# Tuning a nanobody against an ABC transporter

The target was an ABC transporter protein from Cytophagales, possibly a single domain of it. The site lay mainly on helices and adjoining loops, where acidic side chains mingled with hydrophobic ones.

Target sequence: MLRAENLSFQIGGNRLIDNVSLNLLPGEFTMVLGPNGAGKSTLLKLLTGTETPQQGQVWYGDQLLTSIPLATQARQKAVLSQLLSLPFDLSVAEVVMMGRYPYFDLNPTHLDKQIADDCLEAVGMFSFRTRAFASLSGGEKQKVHLARVLAQLHRQPNDTSVKYLFLDEPISALDIHYQHQILSLVRELAAENMVVFVIVHDINLAFQYAQKVILMDQARIYGIGSADEVLTEAAIEAVFKLKPYFLTHPETGRRVMIC

Starting nanobody sequence: EVQLVESGGGVVQPGGSLRLSCAASGFTFSNYLLYWYRQAAGIERELIARISKGGSIYYVDSVKGRFTISRDNSENTMYLQMNSLRAEDTGLYYCAAYTRKGRLQSGAQYWGQGTLVTVSS

Folding the sequences together gives this model.
Amino acid sequence: MLRAENLSFQIGGNRLIDNVSLNLLPGEFTMVLGPNGAGKSTLLKLLTGTETPQQGQVWYGDQLLTSIPLATQARQKAVLSQLLSLPFDLSVAEVVMMGRYPYFDLNPTHLDKQIADDCLEAVGMFSFRTRAFASLSGGEKQKVHLARVLAQLHRQPNDTSVKYLFLDEPISALDIHYQHQILSLVRELAAENMVVFVIVHDINLAFQYAQKVILMDQARIYGIGSADEVLTEAAIEAVFKLKPYFLTHPETGRRVMIC
Amino acid sequence: EVQLVESGGGVVQPGGSLRLSCAASGFTFSNYLLYWYRQAAGIERELIARISKGGSIYYVDSVKGRFTISRDNSENTMYLQMNSLRAEDTGLYYCAAYTRKGRLQSGAQYWGQGTLVTVSS
């Protein structure tokens, strides 16, 4: 379980996070929504320790995040950003091997190589392992990046430890079929004793995939709970400044928003 | 009691053929990913061929078209047919078997002890 207690953070008098408290459970696929500038990426940075809150604390299980050695953190959590820039000449296998860097000093072991290959298989990209990463489509690149994250968070047999995955807009530049492939995969990963925190923009994807929604506005949490409880007509009007129209999907019963 | 045992290695002239076998005891192959690895002197083990439980096959480029991996789950045996052998194919050949628990966790993993293939005139 991840706990955040009374987090606040500002830069130059601009309050980017204002007294935010939340809990994230293993097995919950959590989506974070809100307008640009609401604090979503800053919150992710505070929860991962990329930035230090000026007030409040973050707990991974029963440990303060600031008390966990960086090498240990690298084995417990992974962060995936859409904007990651890689060297031009890496193969797919080399990109995935970067996920194993926390586990070796000079050279990967046979175990590291096998884990990387198995993670490529888990995302359906094993046949591409020798191909140049730069030659891949955007959706294929994101699948390879997921394989890299899987390799980083990999558990040995009988390991029951909680793992933490943070995704900052992982689908925003992808064709719609890749968006659904990536979200479906990440939702399945949550069921493997993982805390999953995903920043997205599409409200309808939250109705379809999210087990928990965090709606942010003006550096604060506006609402937290299920998609149906949080993403109401009143909330959408208040936060996004537009009037929604809701439909019900005739076969699944899921809510769908039209503007 | 659990083991993988390779056989079929030996000395062969360039252009020749060998068939390697990998037999399991103490477990069954049916749910395992199966691999052949090669280790030449002074270098790390390299993957050369893989066959999934569903029959999907991968070869490294240096052996593609010359080597054929197959599995016989009823005999609990995997094979590597090696044709058109070259001096650079010389090395110790290992089989491996692996399964997963979901997407994030290793399952059982087994290695053989290796069988030596020498390609020389």
């Amino acid at each position: 379980m991840l706990r955040a207690e009374n987090l606040s953070f500002q830069i130059g008098g601009n309050r980017l996070i204002d007294n935010v408290s939340l809990n994230l459970l293993p097995g919950e696929f959590t989506m974070v929504l809100g307008p640009n500038g609401a604090g979503k990426s800053t919150l992710l940075k505070l929860l991962t320790g990329t930035e230090t809150p000026q007030q409040g604390q973050v707990w991974y299980g029963d440990q303060l995040l600031t008390s966990i050695p960086l090498a240990t953190q690298a084995r417990q959590k992974a962060v995936l950003s859409q904007l990651l820039s890689l060297p031009f000449d890496l193969s797919v296998a080399e990109v995935v091997m970067m996920g194993r860097y926390p586990y070796f000093d000079l050279n990967p072991t046979h175990l590291d190589k096998q884990i990387a290959d198995d993670c490529l298989e888990a995302v359906g990209m094993f046949s591409f392992r020798t191909r140049a990463f730069a030659s891949l489509s955007g959706g294929e690149k994101q699948k390879v990046h997921l394989a890299r994250v899987l390799a980083q968070l990999h558990r040995q047999p009988n390991d029951t430890s909680v793992k933490y995955l943070f995704l900052d807009e992982p689908i925003s530049a992808l064709d719609i079929h890749y968006q659904h492939q990536i979200l479906s995969l990440v939702r399945e990963l949550a069921a493997e004793n993982m805390v999953v925190f995903v920043i997205v923009h599409d409200i309808n994807l939250a109705f379809q995939y999210a087990q928990k929604v965090i709606l942010m506005d003006q550096a604060r949490i506006y609402g937290i709970g299920s998609a149906d409880e949080v993403l109401t007509e009143a909330a959408i009007e208040a936060v996004f400044k537009l009037k929604p129209y809701f439909l019900t999907h005739p076969e699944t019963g899921r809510r769908v928003m039209i503007c | 009691e659990v083991q993988l045992v390779e056989s079929g290695g030996g000395v062969v002239q360039p252009g020749g053929s060998l068939r390697l076998s990998c037999a399991a005891s103490g477990f069954t192959f049916s749910n395992y990913l199966l691999y052949w690895y090669r280790q030449a002197a002074g270098i790390e083990r390299e993957l050369i061929a893989r066959i999934s439980k569903g029959g999907s096959i991968y070869y490294v480029d240096s052996v593609k078209g010359r080597f054929t991996i197959s599995r016989d789950n009823s005999e609990n045996t995997m094979y590597l047919q090696m044709n058109s052998l070259r001096a650079e194919d010389t090395g110790l050949y290992y089989c491996a078997a692996y399964t997963r628990k979901g997407r994030l966790q290793s399952g059982a993993q087994y290695w053989g002890q290796g069988t030596l293939v020498t390609v020389s005139s």

Every structure and every effect on binding described here was computed, not measured. Each design carried one mutation and was compared with the baseline, the best design up to that point. Residues were numbered sequentially along each chain, without an antibody numbering scheme.

## 1. Asparagine in place of Tyr98

Tyr98, in the nanobody's third binding loop (CDR3), lay against the target's Gln114 and Asp118 and hydrogen-bonded to the latter. With asparagine there, the design ranked lower. It yielded no reliable binding arrangement, perhaps because the short amide could not cover the surface that the ring had.

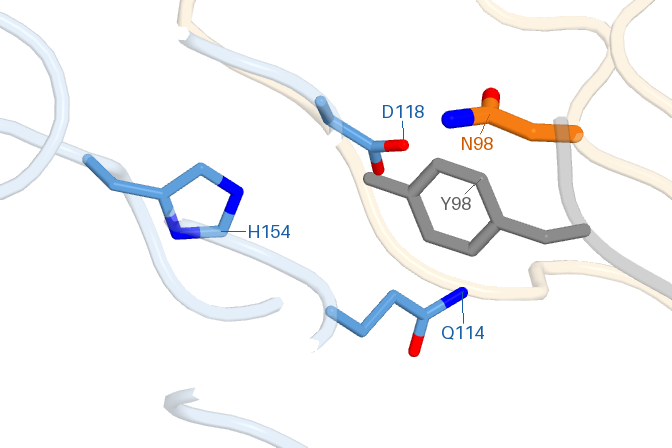
Asparagine (orange) in place of Tyr98 (gray), with target residues Gln114, Asp118 and His154 in blue. In every panel, a dashed line is a polar contact in that particular model; the text goes by what most predictions agree on, which may be fewer bonds.

## 2. Threonine in place of Tyr98

Threonine kept a hydroxyl group but removed the ring that met the target's Gln114 and Asp118. This design also ranked below the baseline, and its placement was uncertain. A hydroxyl so near the backbone probably lacked tyrosine's reach.

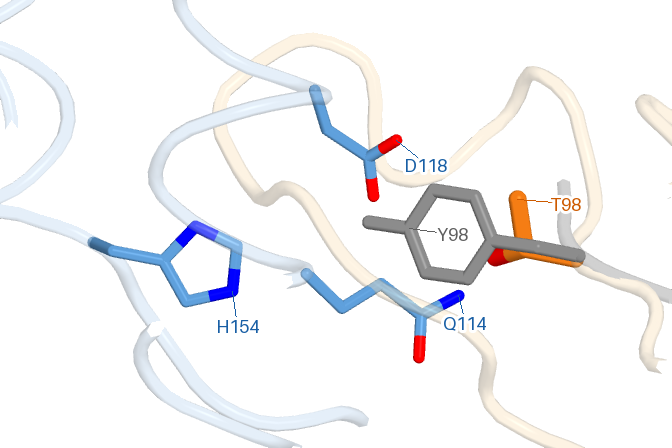
Threonine in place of Tyr98, overlaid on the baseline near target Gln114, Asp118 and His154.

## 3. Glutamate in place of Tyr98

Glutamate offered a longer, charged side chain where tyrosine had bonded to the target's Asp118. The ranking fell, and no dependable complex emerged. Repulsion between the acids may have compounded the loss of the ring.

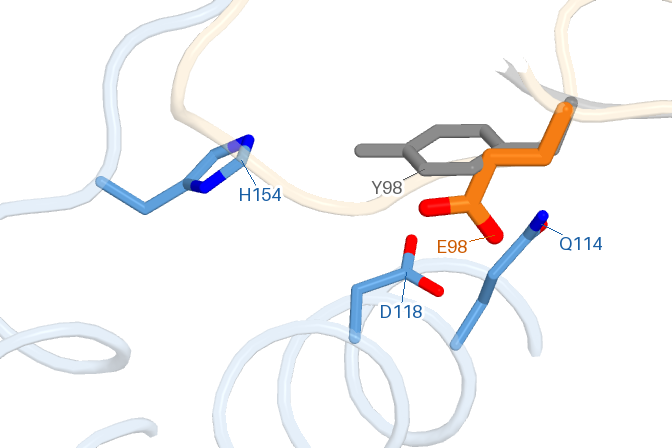
Glutamate in place of Tyr98, overlaid on the baseline near target Gln114, Asp118 and His154.

## 4. Glutamine in place of Leu104

Leu104 of CDR3 rested on the target's Leu150 and Met194, while its backbone hydrogen-bonded to Arg155 and Glu192. The glutamine design ranked lower and could not be placed with confidence. A polar amide was presumably a poor partner for that hydrophobic patch. The starting design remained the baseline.

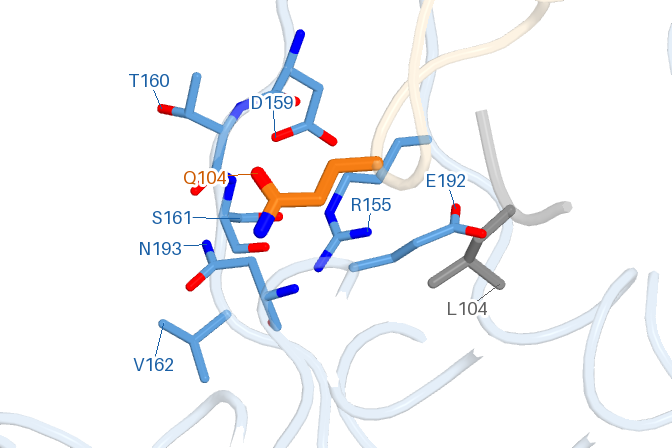
Glutamine in place of Leu104, overlaid on the baseline near target Arg155, Val162 and Glu192.

## 5. Leucine in place of Arg103

Arg103 of CDR3 formed a salt bridge with the target's Glu188, hydrogen-bonded to the backbone of Ala122, and lay along Leu185 and Leu189. Leucine ranked higher, and this design became the baseline.

Leu103 nestled against the target's Glu188 and Leu189 and preserved a backbone hydrogen bond to Glu192. Elsewhere, nanobody Leu33 and Tyr35 gained contact with target Glu121, while nanobody Gln105 lost its hydrogen bonds. Compact nonpolar packing may have been worth more here than a salt bridge, which carries a cost in shedding water.

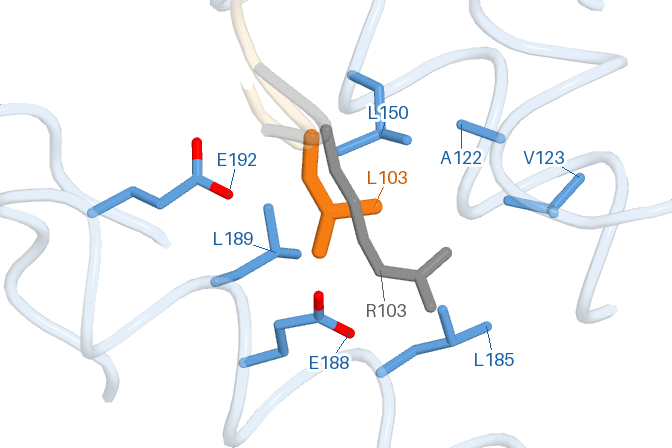
Leucine in place of Arg103, with target Ala122, Leu185, Glu188, Leu189 and Glu192.

## 6. Histidine in place of Ser106

Ser106 of CDR3 only grazed the target's Asp118 and His154. Histidine lowered the ranking and was not retained. It reached the target's Leu111, Ile115 and His154, but nanobody Tyr35 lost its bond to target Glu121, and nanobody Leu104 its packing against target Arg155. Those losses may have outweighed the local gain.

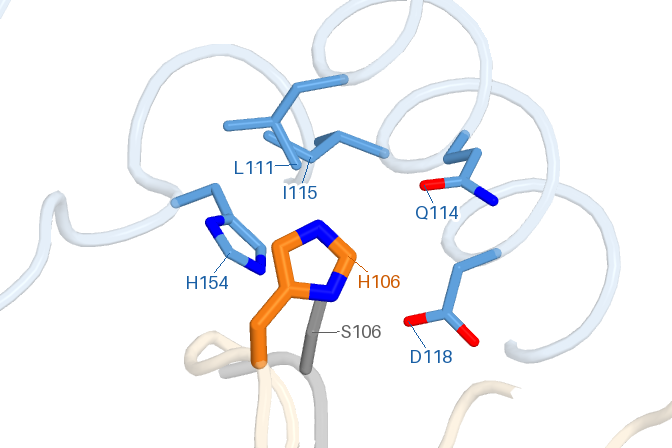
Histidine in place of Ser106, with target Leu111, Ile115, Asp118 and His154.

## 7. Serine in place of Arg100

Arg100 of CDR3 hydrogen-bonded to the backbone of the target's Asp118 and touched Ala122. The serine design ranked higher and was carried forward.

Ser100 also bonded to target Asp118, and the nanobody shifted. Its Tyr98 met target Gln114 and its Trp111 met target His110, although some contacts with target Glu121 and Phe126 disappeared. The smaller side chain plausibly let the nanobody settle more comfortably against the helix.

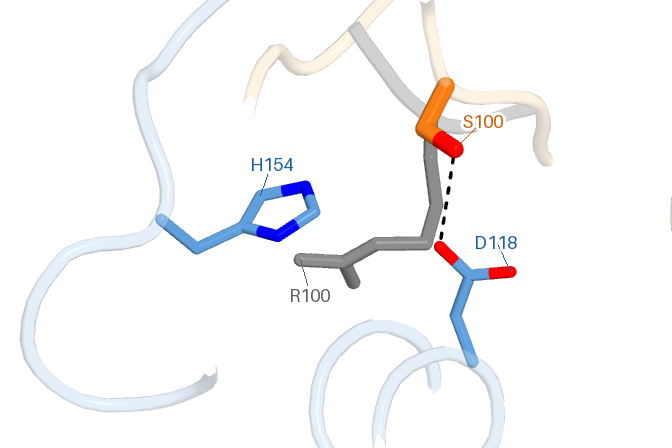
Serine in place of Arg100 near target Asp118 and His154, with the earlier nanobody overlaid on the new complex.

## 8. Tyrosine in place of Ser106

In the shifted baseline, Ser106 hydrogen-bonded to the target's His154 and Arg155 and touched Gln156 and Pro157. Tyrosine raised the ranking, joining Ser100 and Leu103 in the baseline.

Tyr106 gave up those hydrogen bonds but spanned the target's Leu111, Gln156 and Pro157. Its broad ring may have joined helix and loop more effectively than histidine had, although the two were tested on different baselines.

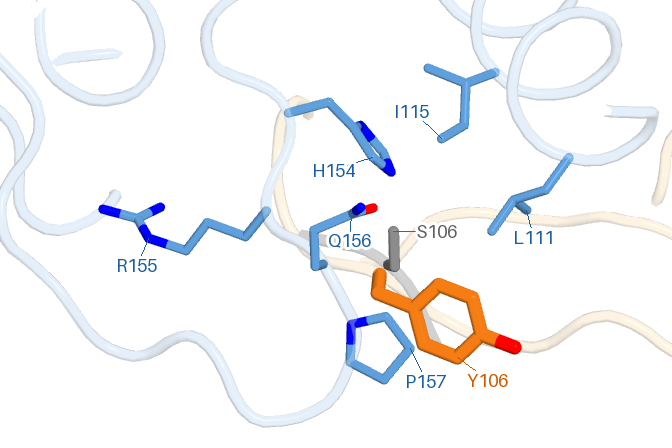
Tyrosine in place of Ser106, with target Leu111, His154, Arg155, Gln156 and Pro157.

## 9. Phenylalanine in place of Ser56

Ser56, in the nanobody's CDR2, sat against the target's Phe126. With phenylalanine, the design ranked far lower. The new ring contacted target Glu121 and Phe126, but the nanobody moved, and its Leu33 and Tyr35 lost their hold on target Asp117. The extra bulk probably could not fit without displacing these neighbors.

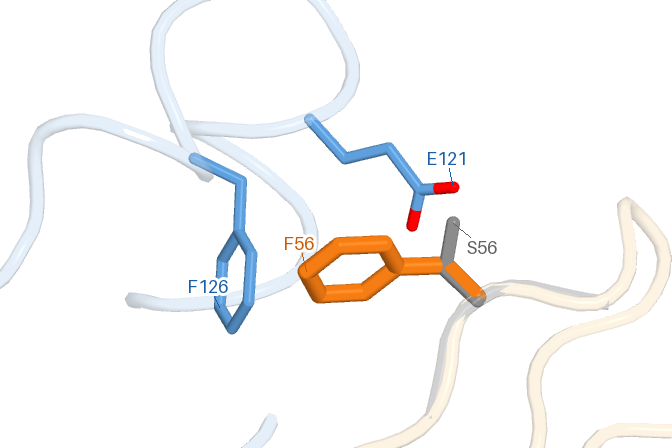
Phenylalanine in place of Ser56 near target Glu121 and Phe126, with the earlier nanobody overlaid on the new complex.

## 10. Leucine in place of Tyr98

By now, Tyr98 lay among the target's Leu111, Gln114, Ile115 and Asp118 and hydrogen-bonded to His154. Leucine sent the ranking far lower. It found no consistent partner, the complex rearranged, and nanobody Tyr35 and Tyr37 lost hydrogen bonds. Hydrophobicity alone apparently could not replace tyrosine's shape and reach.

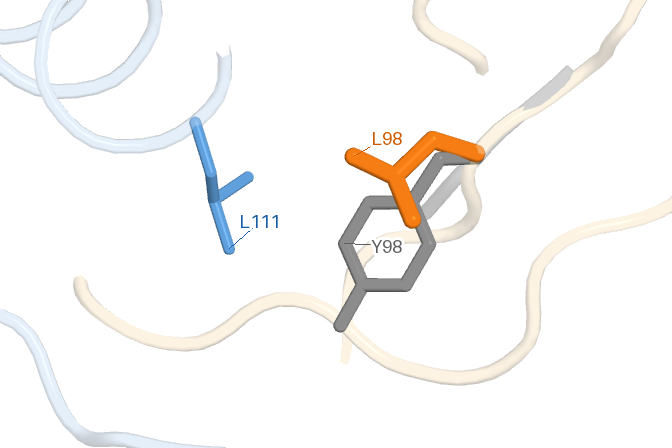
Leucine in place of Tyr98 near target Leu111, with the earlier nanobody overlaid on the new complex.

## 11. Leucine in place of Tyr58

Tyr58 of CDR2 leaned on the target's Thr130. The leucine design ranked far below the baseline. Leu58 met target Glu121 and Phe126 instead, and the nanobody's Leu33 and Tyr35 parted from target Asp117 as the complex shifted. Despite its modest contact, the tyrosine may have helped set the nanobody's orientation.

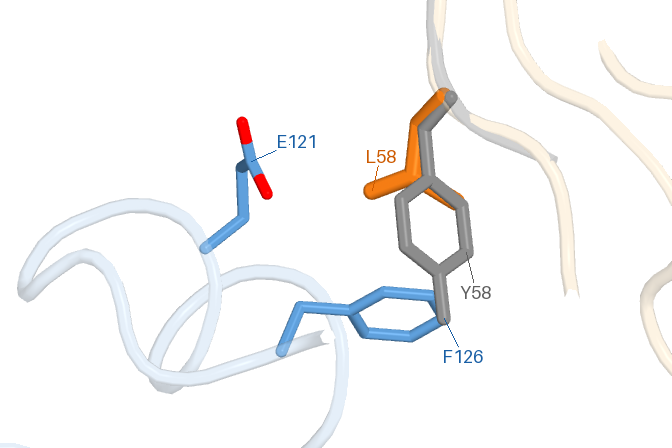
Leucine in place of Tyr58 near target Glu121 and Phe126, with the earlier nanobody overlaid on the new complex.

## 12. Tyrosine in place of Leu104

Leu104 occupied a cluster formed by the target's Leu150, Leu153, Leu189 and Met194. Tyrosine ranked far lower, leaving no trustworthy model of the complex. Together with the glutamine result, this suggested a pocket suited to leucine and intolerant of added polarity or bulk.

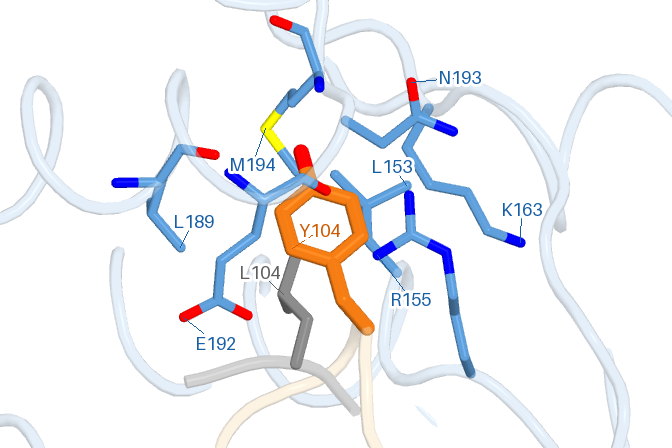
Tyrosine in place of Leu104, overlaid on the baseline near target Leu153, Leu189 and Met194.

## 13. Proline in place of Gln105

Gln105 of CDR3 lay against the target's Arg155. The proline design ranked far lower, and its position on the target was unresolved. Proline restricts the backbone and may have distorted the stretch where nanobody Leu104 bonded to target Arg155 and Glu192.

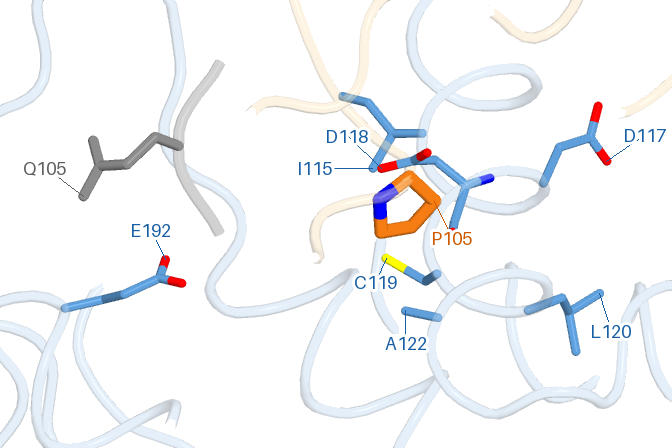
Proline in place of Gln105, overlaid on the baseline with target Asp118, Ala122 and Glu192.

## 14. Phenylalanine in place of Tyr98

This mutation removed only the hydroxyl of Tyr98, the residue bonded to the target's His154. The design ranked lower. Phe98 still touched target Leu111 and Gln114 but lost Ile115, Asp118 and the His154 bond as the nanobody shifted. The drop was milder than with leucine, suggesting that ring and hydroxyl both contributed.

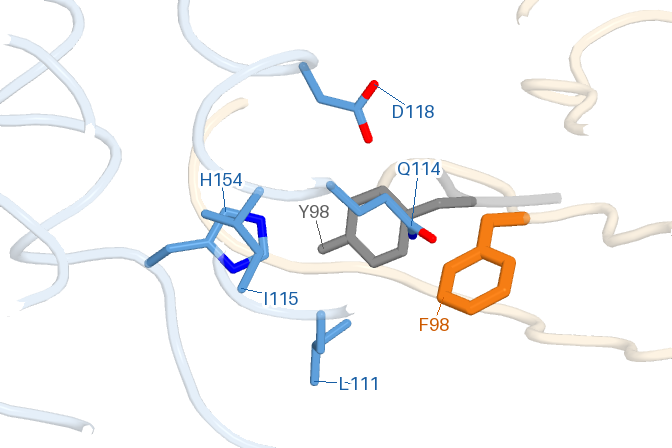
Phenylalanine in place of Tyr98, with target Leu111, Gln114, Ile115, Asp118 and His154.

## 15. Histidine in place of Gly102

Gly102 of CDR3 made only glancing contact with the target's Glu192. With histidine, the ranking was far lower. His102 pressed against that glutamate, but nanobody Leu103 and Leu104 lost their backbone hydrogen bonds to it. Glycine probably permitted a loop shape that a larger residue disturbed.

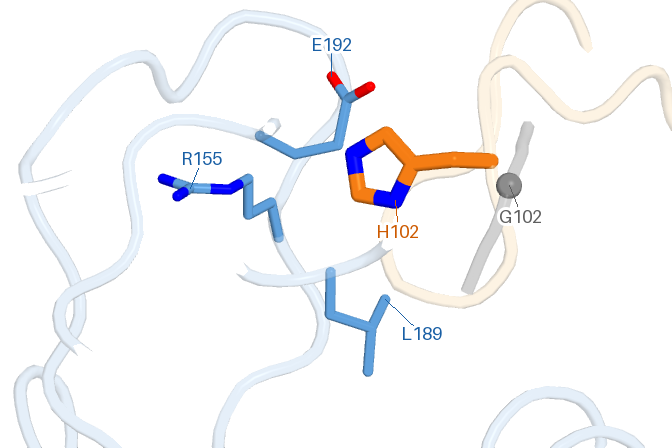
Histidine in place of Gly102, with target Arg155, Leu189 and Glu192.

## What the predictions favored

Design 8 was the best overall, with serine in place of Arg100, leucine in place of Arg103 and tyrosine in place of Ser106. It ranked far higher than the start, and its interface was predicted with moderate confidence.

Final nanobody sequence: EVQLVESGGGVVQPGGSLRLSCAASGFTFSNYLLYWYRQAAGIERELIARISKGGSIYYVDSVKGRFTISRDNSENTMYLQMNSLRAEDTGLYYCAAYTSKGLLQYGAQYWGQGTLVTVSS

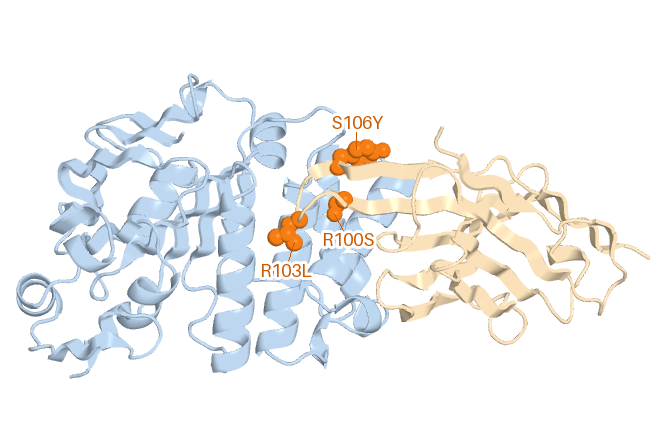
The final complex, with the target in pale blue, the nanobody in pale orange and the side chains that differed from the start as orange spheres.

The predictions favored a CDR3 that laid leucines at 103 and 104 on the target's hydrophobic patch around Leu150, Leu189 and Met194, with backbone bonds to target Arg155 and Glu192. They preferred tyrosine at nanobody position 98, apparently for both ring and hydroxyl, a small polar residue at 100 beside target Asp118, and tyrosine at 106 between target Leu111 and Pro157. In CDR2, a small residue at 56 and tyrosine at 58 seemed to keep nanobody Leu33 and Tyr35 against target Asp117.

For predicted binding, the nanobody mutations to avoid were replacements of Tyr98 or Tyr58, polar or bulky residues at 104, large side chains at 56 or 102, proline at 105 and histidine at 106. Although the site was rich in acids, close fit appeared to count for more than positive charge at nanobody positions 100 and 103.